Single changes to a minibinder against a Marinicaulis host attachment protein

The starting design is an 88-residue helical minibinder that lies against a host attachment protein from Marinicaulis, mainly through its first two helices. All structures and outcomes here come from computational prediction, and no binding was measured.

Target sequence: MKLPKRTTWFLIADSAKSRIIESSGPHGTWSKIEDVADDDARKPSRDLGRDRPARGRTIGTGAPFAVEGGSEHDKAGQDFLVDCAQEVAEADRKGRFDQLVVAAPPAALGILRKKLPAETTAKLIGVYDKDLTNENERDLHEYFLGKLEHW

Starting design: SPPLPYRLYEAAHQVMARINRDPEDFSEQTAEVVRRHLNRFERLFEDERAGEGDFVRAFADFLAAVERELPERERRAAFEIVAAVLAQ

Predicted complex (target, then binder):
Amino acid sequence: MKLPKRTTWFLIADSAKSRIIESSGPHGTWSKIEDVADDDARKPSRDLGRDRPARGRTIGTGAPFAVEGGSEHDKAGQDFLVDCAQEVAEADRKGRFDQLVVAAPPAALGILRKKLPAETTAKLIGVYDKDLTNENERDLHEYFLGKLEHW
Amino acid sequence: SPPLPYRLYEAAHQVMARINRDPEDFSEQTAEVVRRHLNRFERLFEDERAGEGDFVRAFADFLAAVERELPERERRAAFEIVAAVLAQ
């Protein structure tokens, strides 16, 4: 009799990057499926709204009053995370995974959990409020072996 | 419906999954108890000589540990998860 195999997706994201790793278990496969970056979300707020509040210029278009570049950067990051959640939800509908783990900074995690459908949220087996997008795949594997242990 | 060993294992697995999902709701003591028993199930799956009776005993020991070793609120949560899984 064999231990049941489950396909688990690990969504590792922040407002600028997402990574999806697929695993068949703690001692099974550990494979990157996707590594996505959003160029608009990556741009420093300085580049998007660099012409500073005091002059009321738009980002590249001449807006009449200062809006902190952070608010446009934050919207791009939110849109990126919404797209990530939609992609995961679509994969769920196609039967691509049985279980889901999400790791993201608190604000990003809030957006992801709010946008994931109820049926996809029911597959969550781990939620970590940490930005792990810059960790290599081996360190990610060891991190989850130490925190989750069973998947 | 799946064979009994798999249903019993799934019940323990779902308790551990809930602990991992909502760690602020469960003590380290509870996590340790559930992990110990989940590891026992996994070893049974690797044992070619293990039969249904071994899984039933492992599950009974798991329920006894939940009853004896978990704080009351966490014990109730664990039993509710087990009941929900086994009702399917």

At one end of the interface, binder residues P5, Y6, Y9, F45 and F55 gather around the target's N-terminal loop, M1 to P4. Along helix 1, E10 and H13 meet target R6, while A17, N20 and R21 touch target I125, L148 and L124, respectively. From helix 2, R35, L38, N39 and E42 engage target E149 and H150, near the C-terminus. Each variant carries one change to the binder and is compared with the baseline, the best design up to that point.

E10A, in helix 1, lowers predicted affinity. The glutamate forms a salt bridge with target R6, which a short, uncharged alanine cannot make. The variant has no reliable modelled placement, suggesting that this charge pair helps locate the helix.

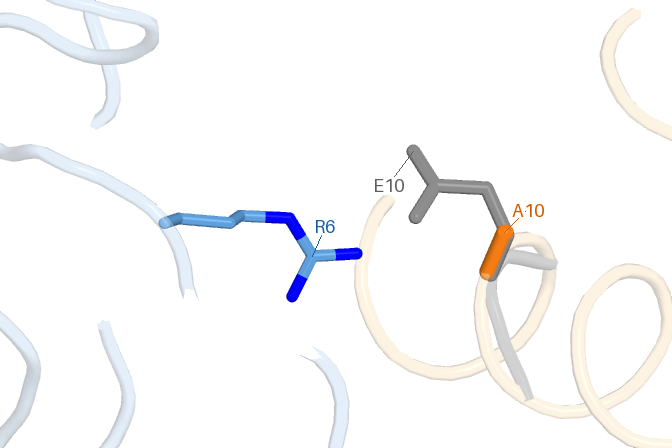
E10A overlaid on the baseline pose near target R6, with the old side chain gray, the new one orange and target residues blue. In every panel, a dashed line is a polar contact in that particular model; the discussion ignores those that don't recur across predictions.

F45V, in helix 2, leaves predicted affinity about the same and is not kept. The phenylalanine spans target M1 through P4, whereas valine reaches only L3. The binder shifts: Y6 trades its contacts with target M1 and K2 for L3, Y9 leaves L3 and hydrogen-bonds to target Q99, and H13 meets target K123. These new contacts may offset the loss of the ring.

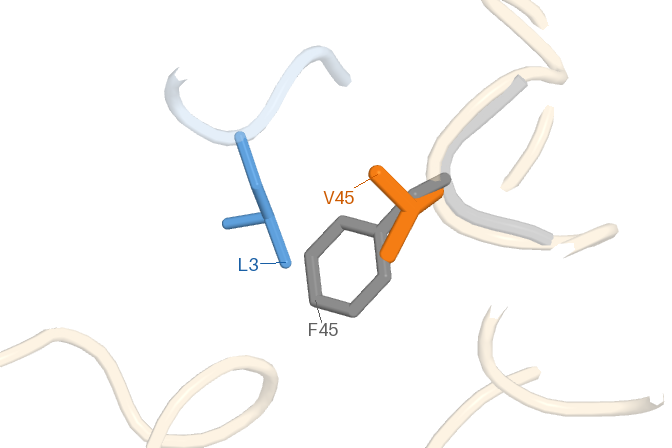
F45V beside target L3, with the old binder overlaid on the new pose.

N20R, in helix 1, is predicted to weaken binding. The asparagine rests against target L148, and with arginine the binder's position becomes uncertain. A long, positively charged side chain may be hard to accommodate against this loop.

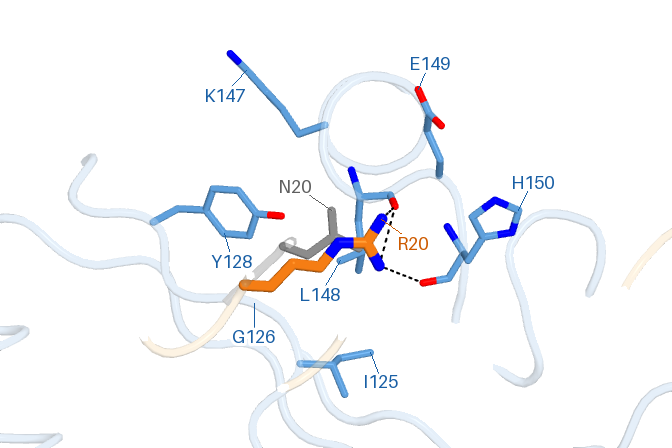
N20R with target I125, G126, Y128 and K147 to H150.

For E42M, in helix 2, the predicted effect is roughly neutral, and the baseline stays. Glutamate touches target L3 and hydrogen-bonds to target H150; methionine simply lies against H150. Elsewhere, binder Y6, N20 and P23 pick up target L3, V127 and R113, respectively. The hydrogen bond appears dispensable when a flexible side chain of similar reach takes its place.

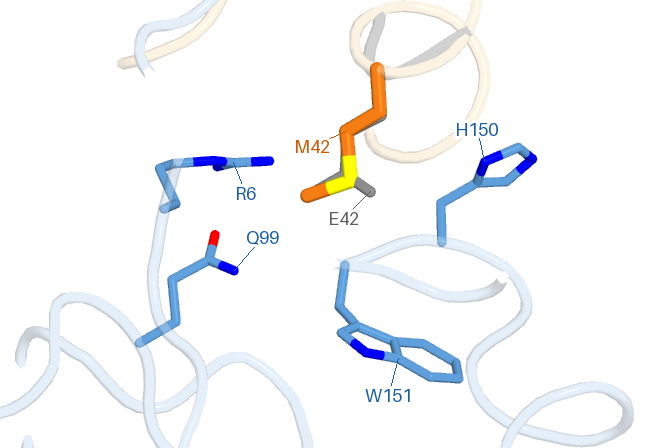
E42M with target R6, Q99, H150 and W151, the old binder overlaid on the new pose.

R35Y, also in helix 2, gives a much poorer predicted binder. Arginine lies along target E149 and forms a salt bridge with it, and the tyrosine variant finds no dependable binding arrangement. A rigid, neutral ring probably cannot stand in for a flexible positive side chain beside this acidic residue.

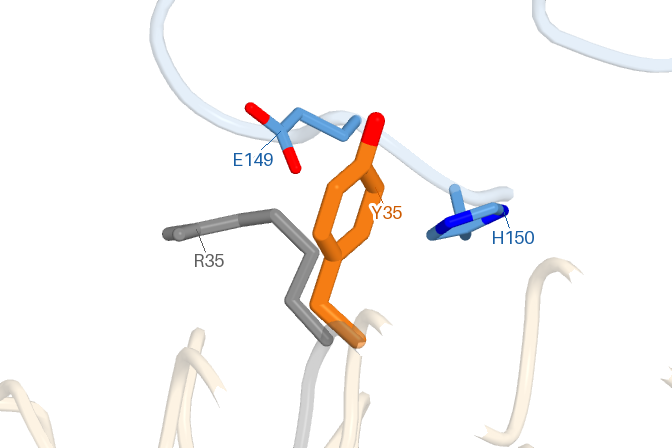
R35Y with target E149 and H150.

With H13E, in helix 1, the modelled interface deteriorates. Histidine sits against target R6. Glutamate might seem a natural partner for arginine, yet the complex is no longer predicted with confidence. The ring's contact with R6 may matter more than a second negative charge one turn from binder E10.

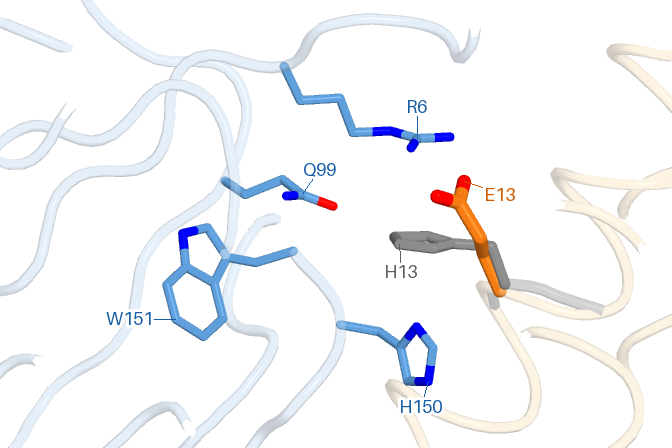
H13E overlaid on the baseline pose, with target R6, Q99, H150 and W151.

Y6N, near the start of helix 1, reduces predicted affinity. Tyrosine contacts target M1 and P4 and hydrogen-bonds to the backbone of target K2. Asparagine can also form hydrogen bonds but lacks the reach and broad aromatic surface, which may be why the variant has no well-defined pose.

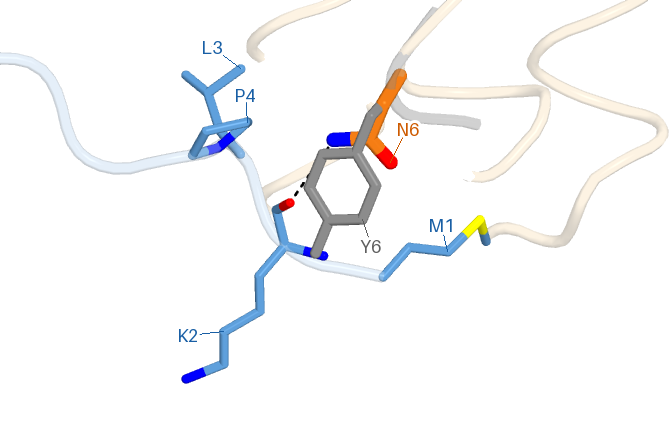
Y6N with target M1 to P4.

The predicted effect of E42D is negative. Aspartate keeps the charge but is one methylene shorter than the glutamate that reaches target L3 and H150, and the binder's placement becomes unreliable. Since methionine is tolerated here, length seems to count for more than charge.

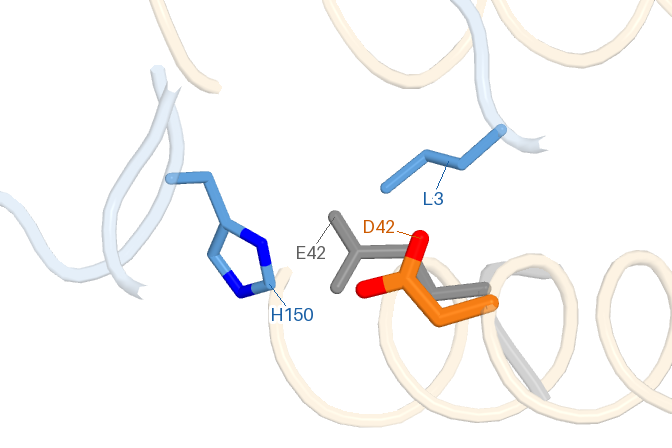
E42D overlaid on the baseline pose, with target L3 and H150.

N20Q is predicted to strengthen binding greatly and becomes the baseline. Glutamine keeps the contact with target L148, extends to target E149 and hydrogen-bonds to that residue's backbone. The extra methylene apparently brings a neutral amide within reach of the loop's main chain, without the bulk and charge of arginine.

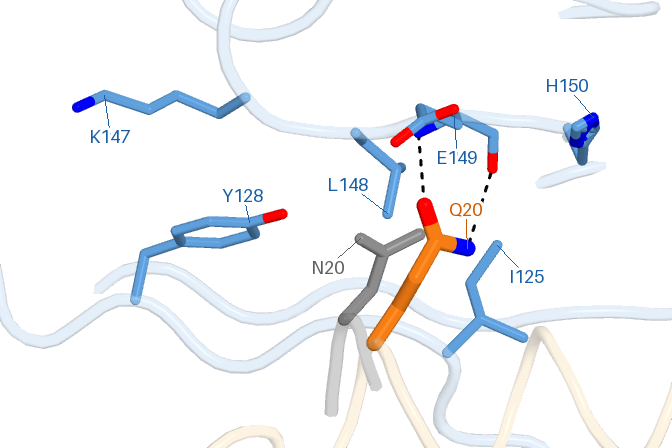
N20Q with target I125, Y128 and K147 to H150.

M16L, in helix 1, makes a poorer predicted binder than this new baseline. Methionine touches target H150, and so does leucine. The contacts do not explain the difference.

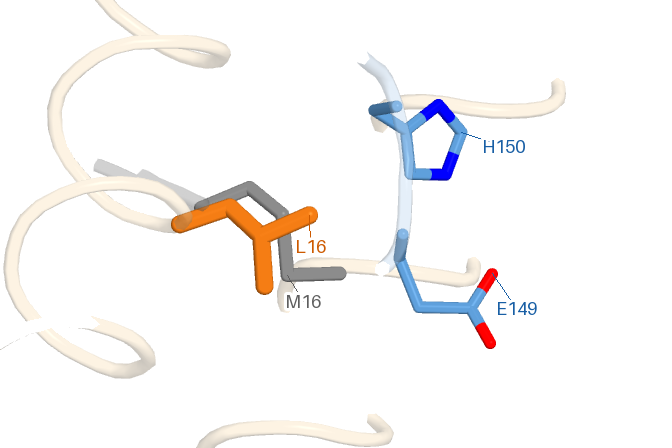
M16L with target E149 and H150.

With R21Q, in helix 1, predicted affinity is much lower. In the baseline, arginine lies against target L124 and I125, while the glutamine variant cannot be placed with confidence. Arginine's long aliphatic stem may provide packing that glutamine cannot match, although the lost charge could also matter.

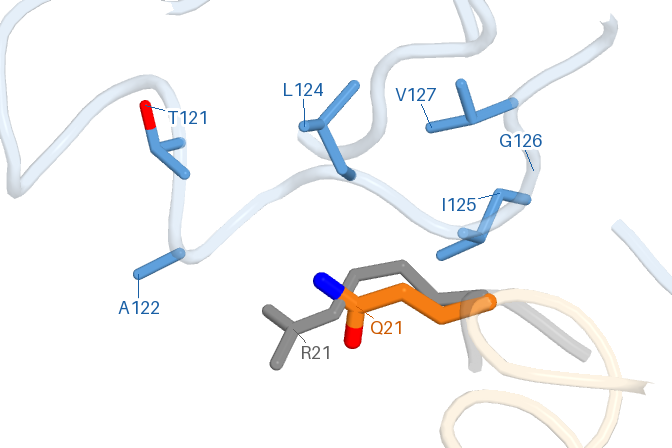
R21Q with target T121, A122 and L124 to V127.

F45D causes the modelled interface to deteriorate sharply. The ring that covers target M1 through P4 gives way to a small carboxylate, and no convincing pose remains. Together with the tolerated valine, this suggests that the position can lose some size but needs to stay nonpolar.

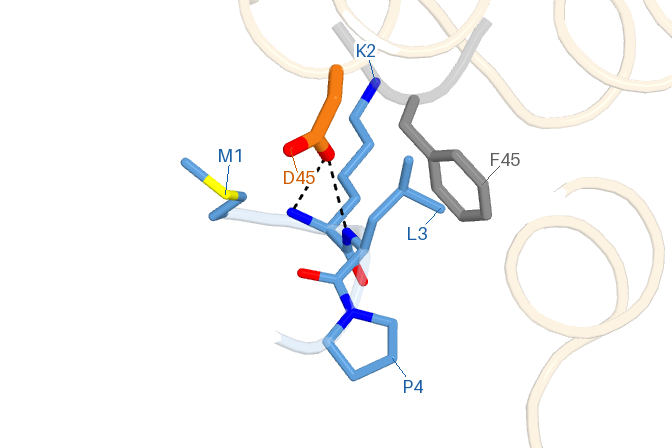
F45D with target M1 to P4.

L38V, in helix 2, is predicted to weaken binding. Both side chains touch target H150, and binder Q20 even gains a hydrogen bond to the H150 backbone. The contacts thus leave the decline unexplained, though valine is shorter and generally less favorable in a helix.

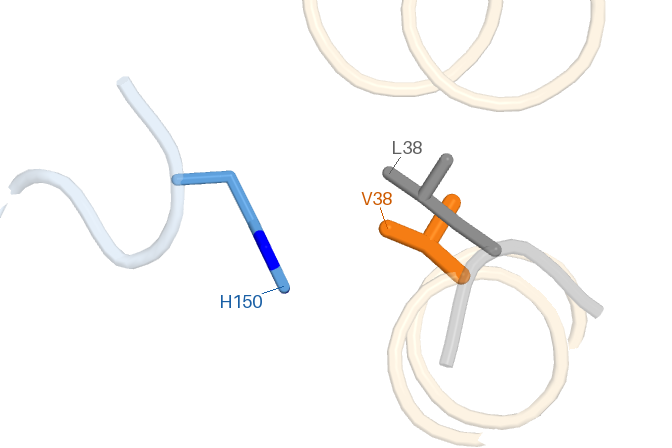
L38V with target H150.

The predicted effect of E42W is strongly negative. In the current baseline the glutamate touches only target L3, yet tryptophan leaves the binder without a credible placement. Its large ring probably crowds the space near target L3 and H150. With aspartate apparently too short and methionine acceptable, the position seems to suit a flexible side chain of medium length.

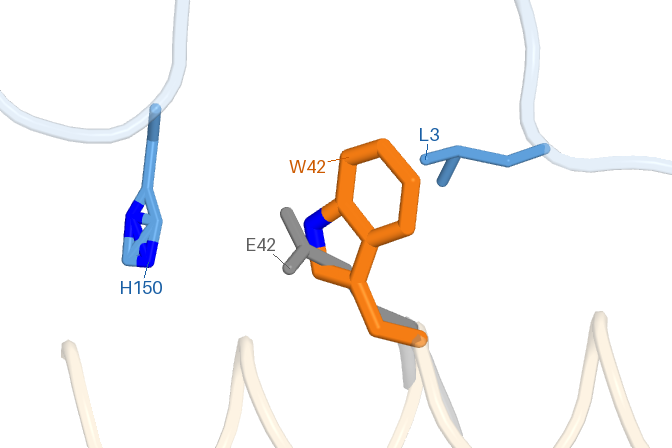
E42W overlaid on the baseline pose, with target L3 and H150.

A17D, in helix 1, lowers predicted affinity substantially. Aspartate still touches target I125, as alanine does. Binder Q20 gains a hydrogen bond to the backbone of target H150, while Y9 loses one to target R6. The likely cost is forcing a larger, charged group against a hydrophobic isoleucine.

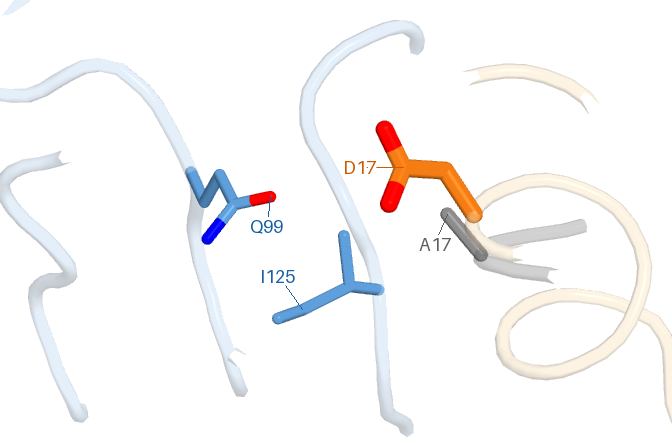
A17D with target Q99 and I125.

With A31K, in helix 2, the modelled interface improves, and the change joins N20Q in the baseline. Alanine has no consistent contact with the target, whereas lysine reaches target E149 and forms a salt bridge. One turn from binder R35, it gives that glutamate another positive partner, which plausibly accounts for the gain.

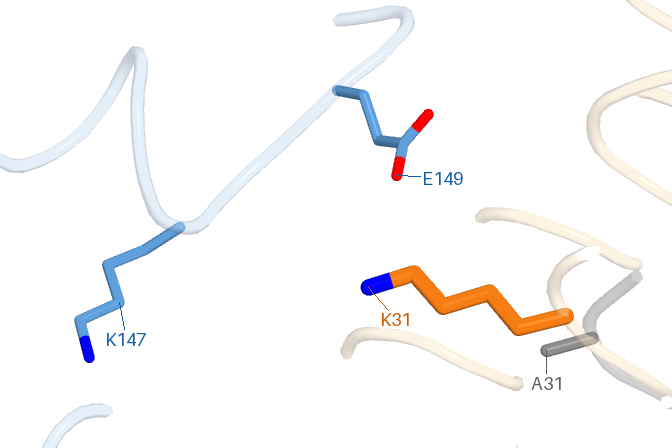
A31K with target K147 and E149.

Q20R yields a far poorer predicted binder. It removes the glutamine that contacts target L148 and E149 and bonds to the E149 backbone, and the pose becomes uncertain. Arginine has now fared badly here in two backgrounds, so a positive charge near E149 appears useful only from a suitable position.

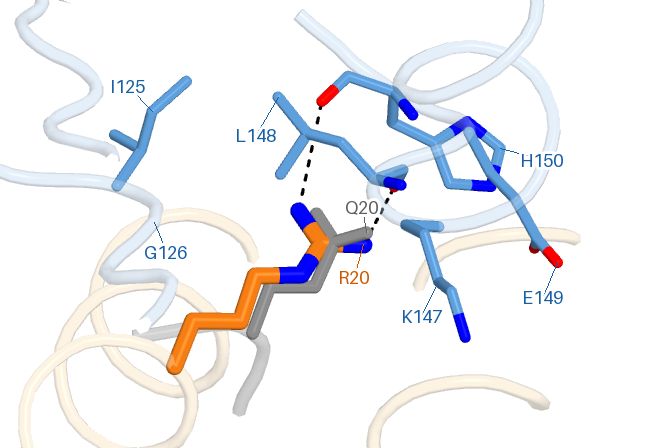
Q20R with target I125, G126 and K147 to H150.

E10H is predicted to weaken binding considerably. Histidine hydrogen-bonds to target R6, but the salt bridge is gone. Contacts also rearrange at the target's C-terminal loop: binder H13 loses its hydrogen bond to the H150 backbone, Q20 gains one but stops resting against E149, and M16 meets H150. As with alanine, the result points to a need for negative charge opposite R6.

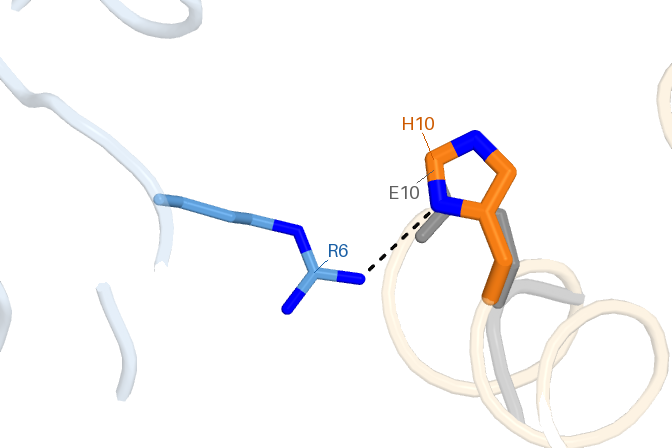
E10H with target R6.

For A17W, predicted affinity is far lower. Tryptophan keeps the contact with target I125, adds target R6 and Q99, and hydrogen-bonds to Q99, while binder H13 gains packing against target H150. These added contacts do not account for the decline. Since aspartate also fares badly, the helix may need a small side chain here to sit properly against I125.

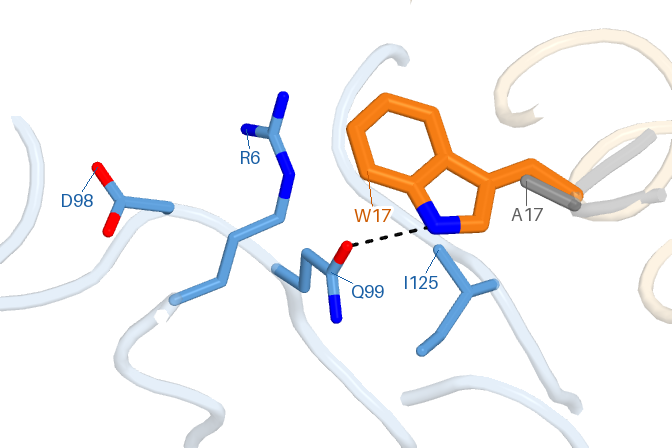
A17W with target R6, D98, Q99 and I125.

The best design overall is N20Q+A31K. It is a much better predicted binder than the starting design, and its interface is modelled with confidence.

Final design: SPPLPYRLYEAAHQVMARIQRDPEDFSEQTKEVVRRHLNRFERLFEDERAGEGDFVRAFADFLAAVERELPERERRAAFEIVAAVLAQ

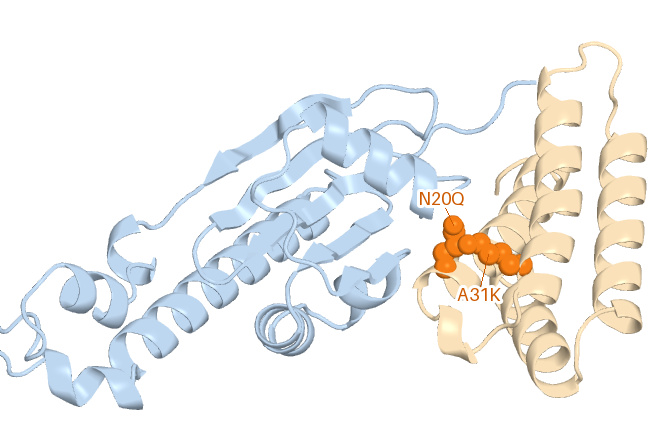
The final complex, with the target pale blue, the binder pale orange and the side chains that differ from the start as orange spheres.

The predictions favor a binder that holds both terminal loops of the target and the L124 and I125 patch. At the C-terminal loop, they favor a neutral glutamine at binder position 20 to reach the backbone of target E149, and positive K31 and R35 to pair with its side chain. Around target H150, binder M16 and L38 are preferred to the similar nonpolar residues tried. Target R6 is best met by an acidic residue at position 10 and histidine at 13.

At the target's N-terminal loop, the predictions favor tyrosine at binder position 6, a nonpolar residue at 45 and a flexible, medium-length side chain at 42. Against target L124 and I125, they favor a small alanine at 17 and a long arginine at 21. They disfavor removing the charges at 10 and 35, placing aspartate against the nonpolar surfaces at 17 and 45, arginine at 20, tryptophan at 17 or 42, and shortening residue 42, even where a change preserves charge or adds contacts.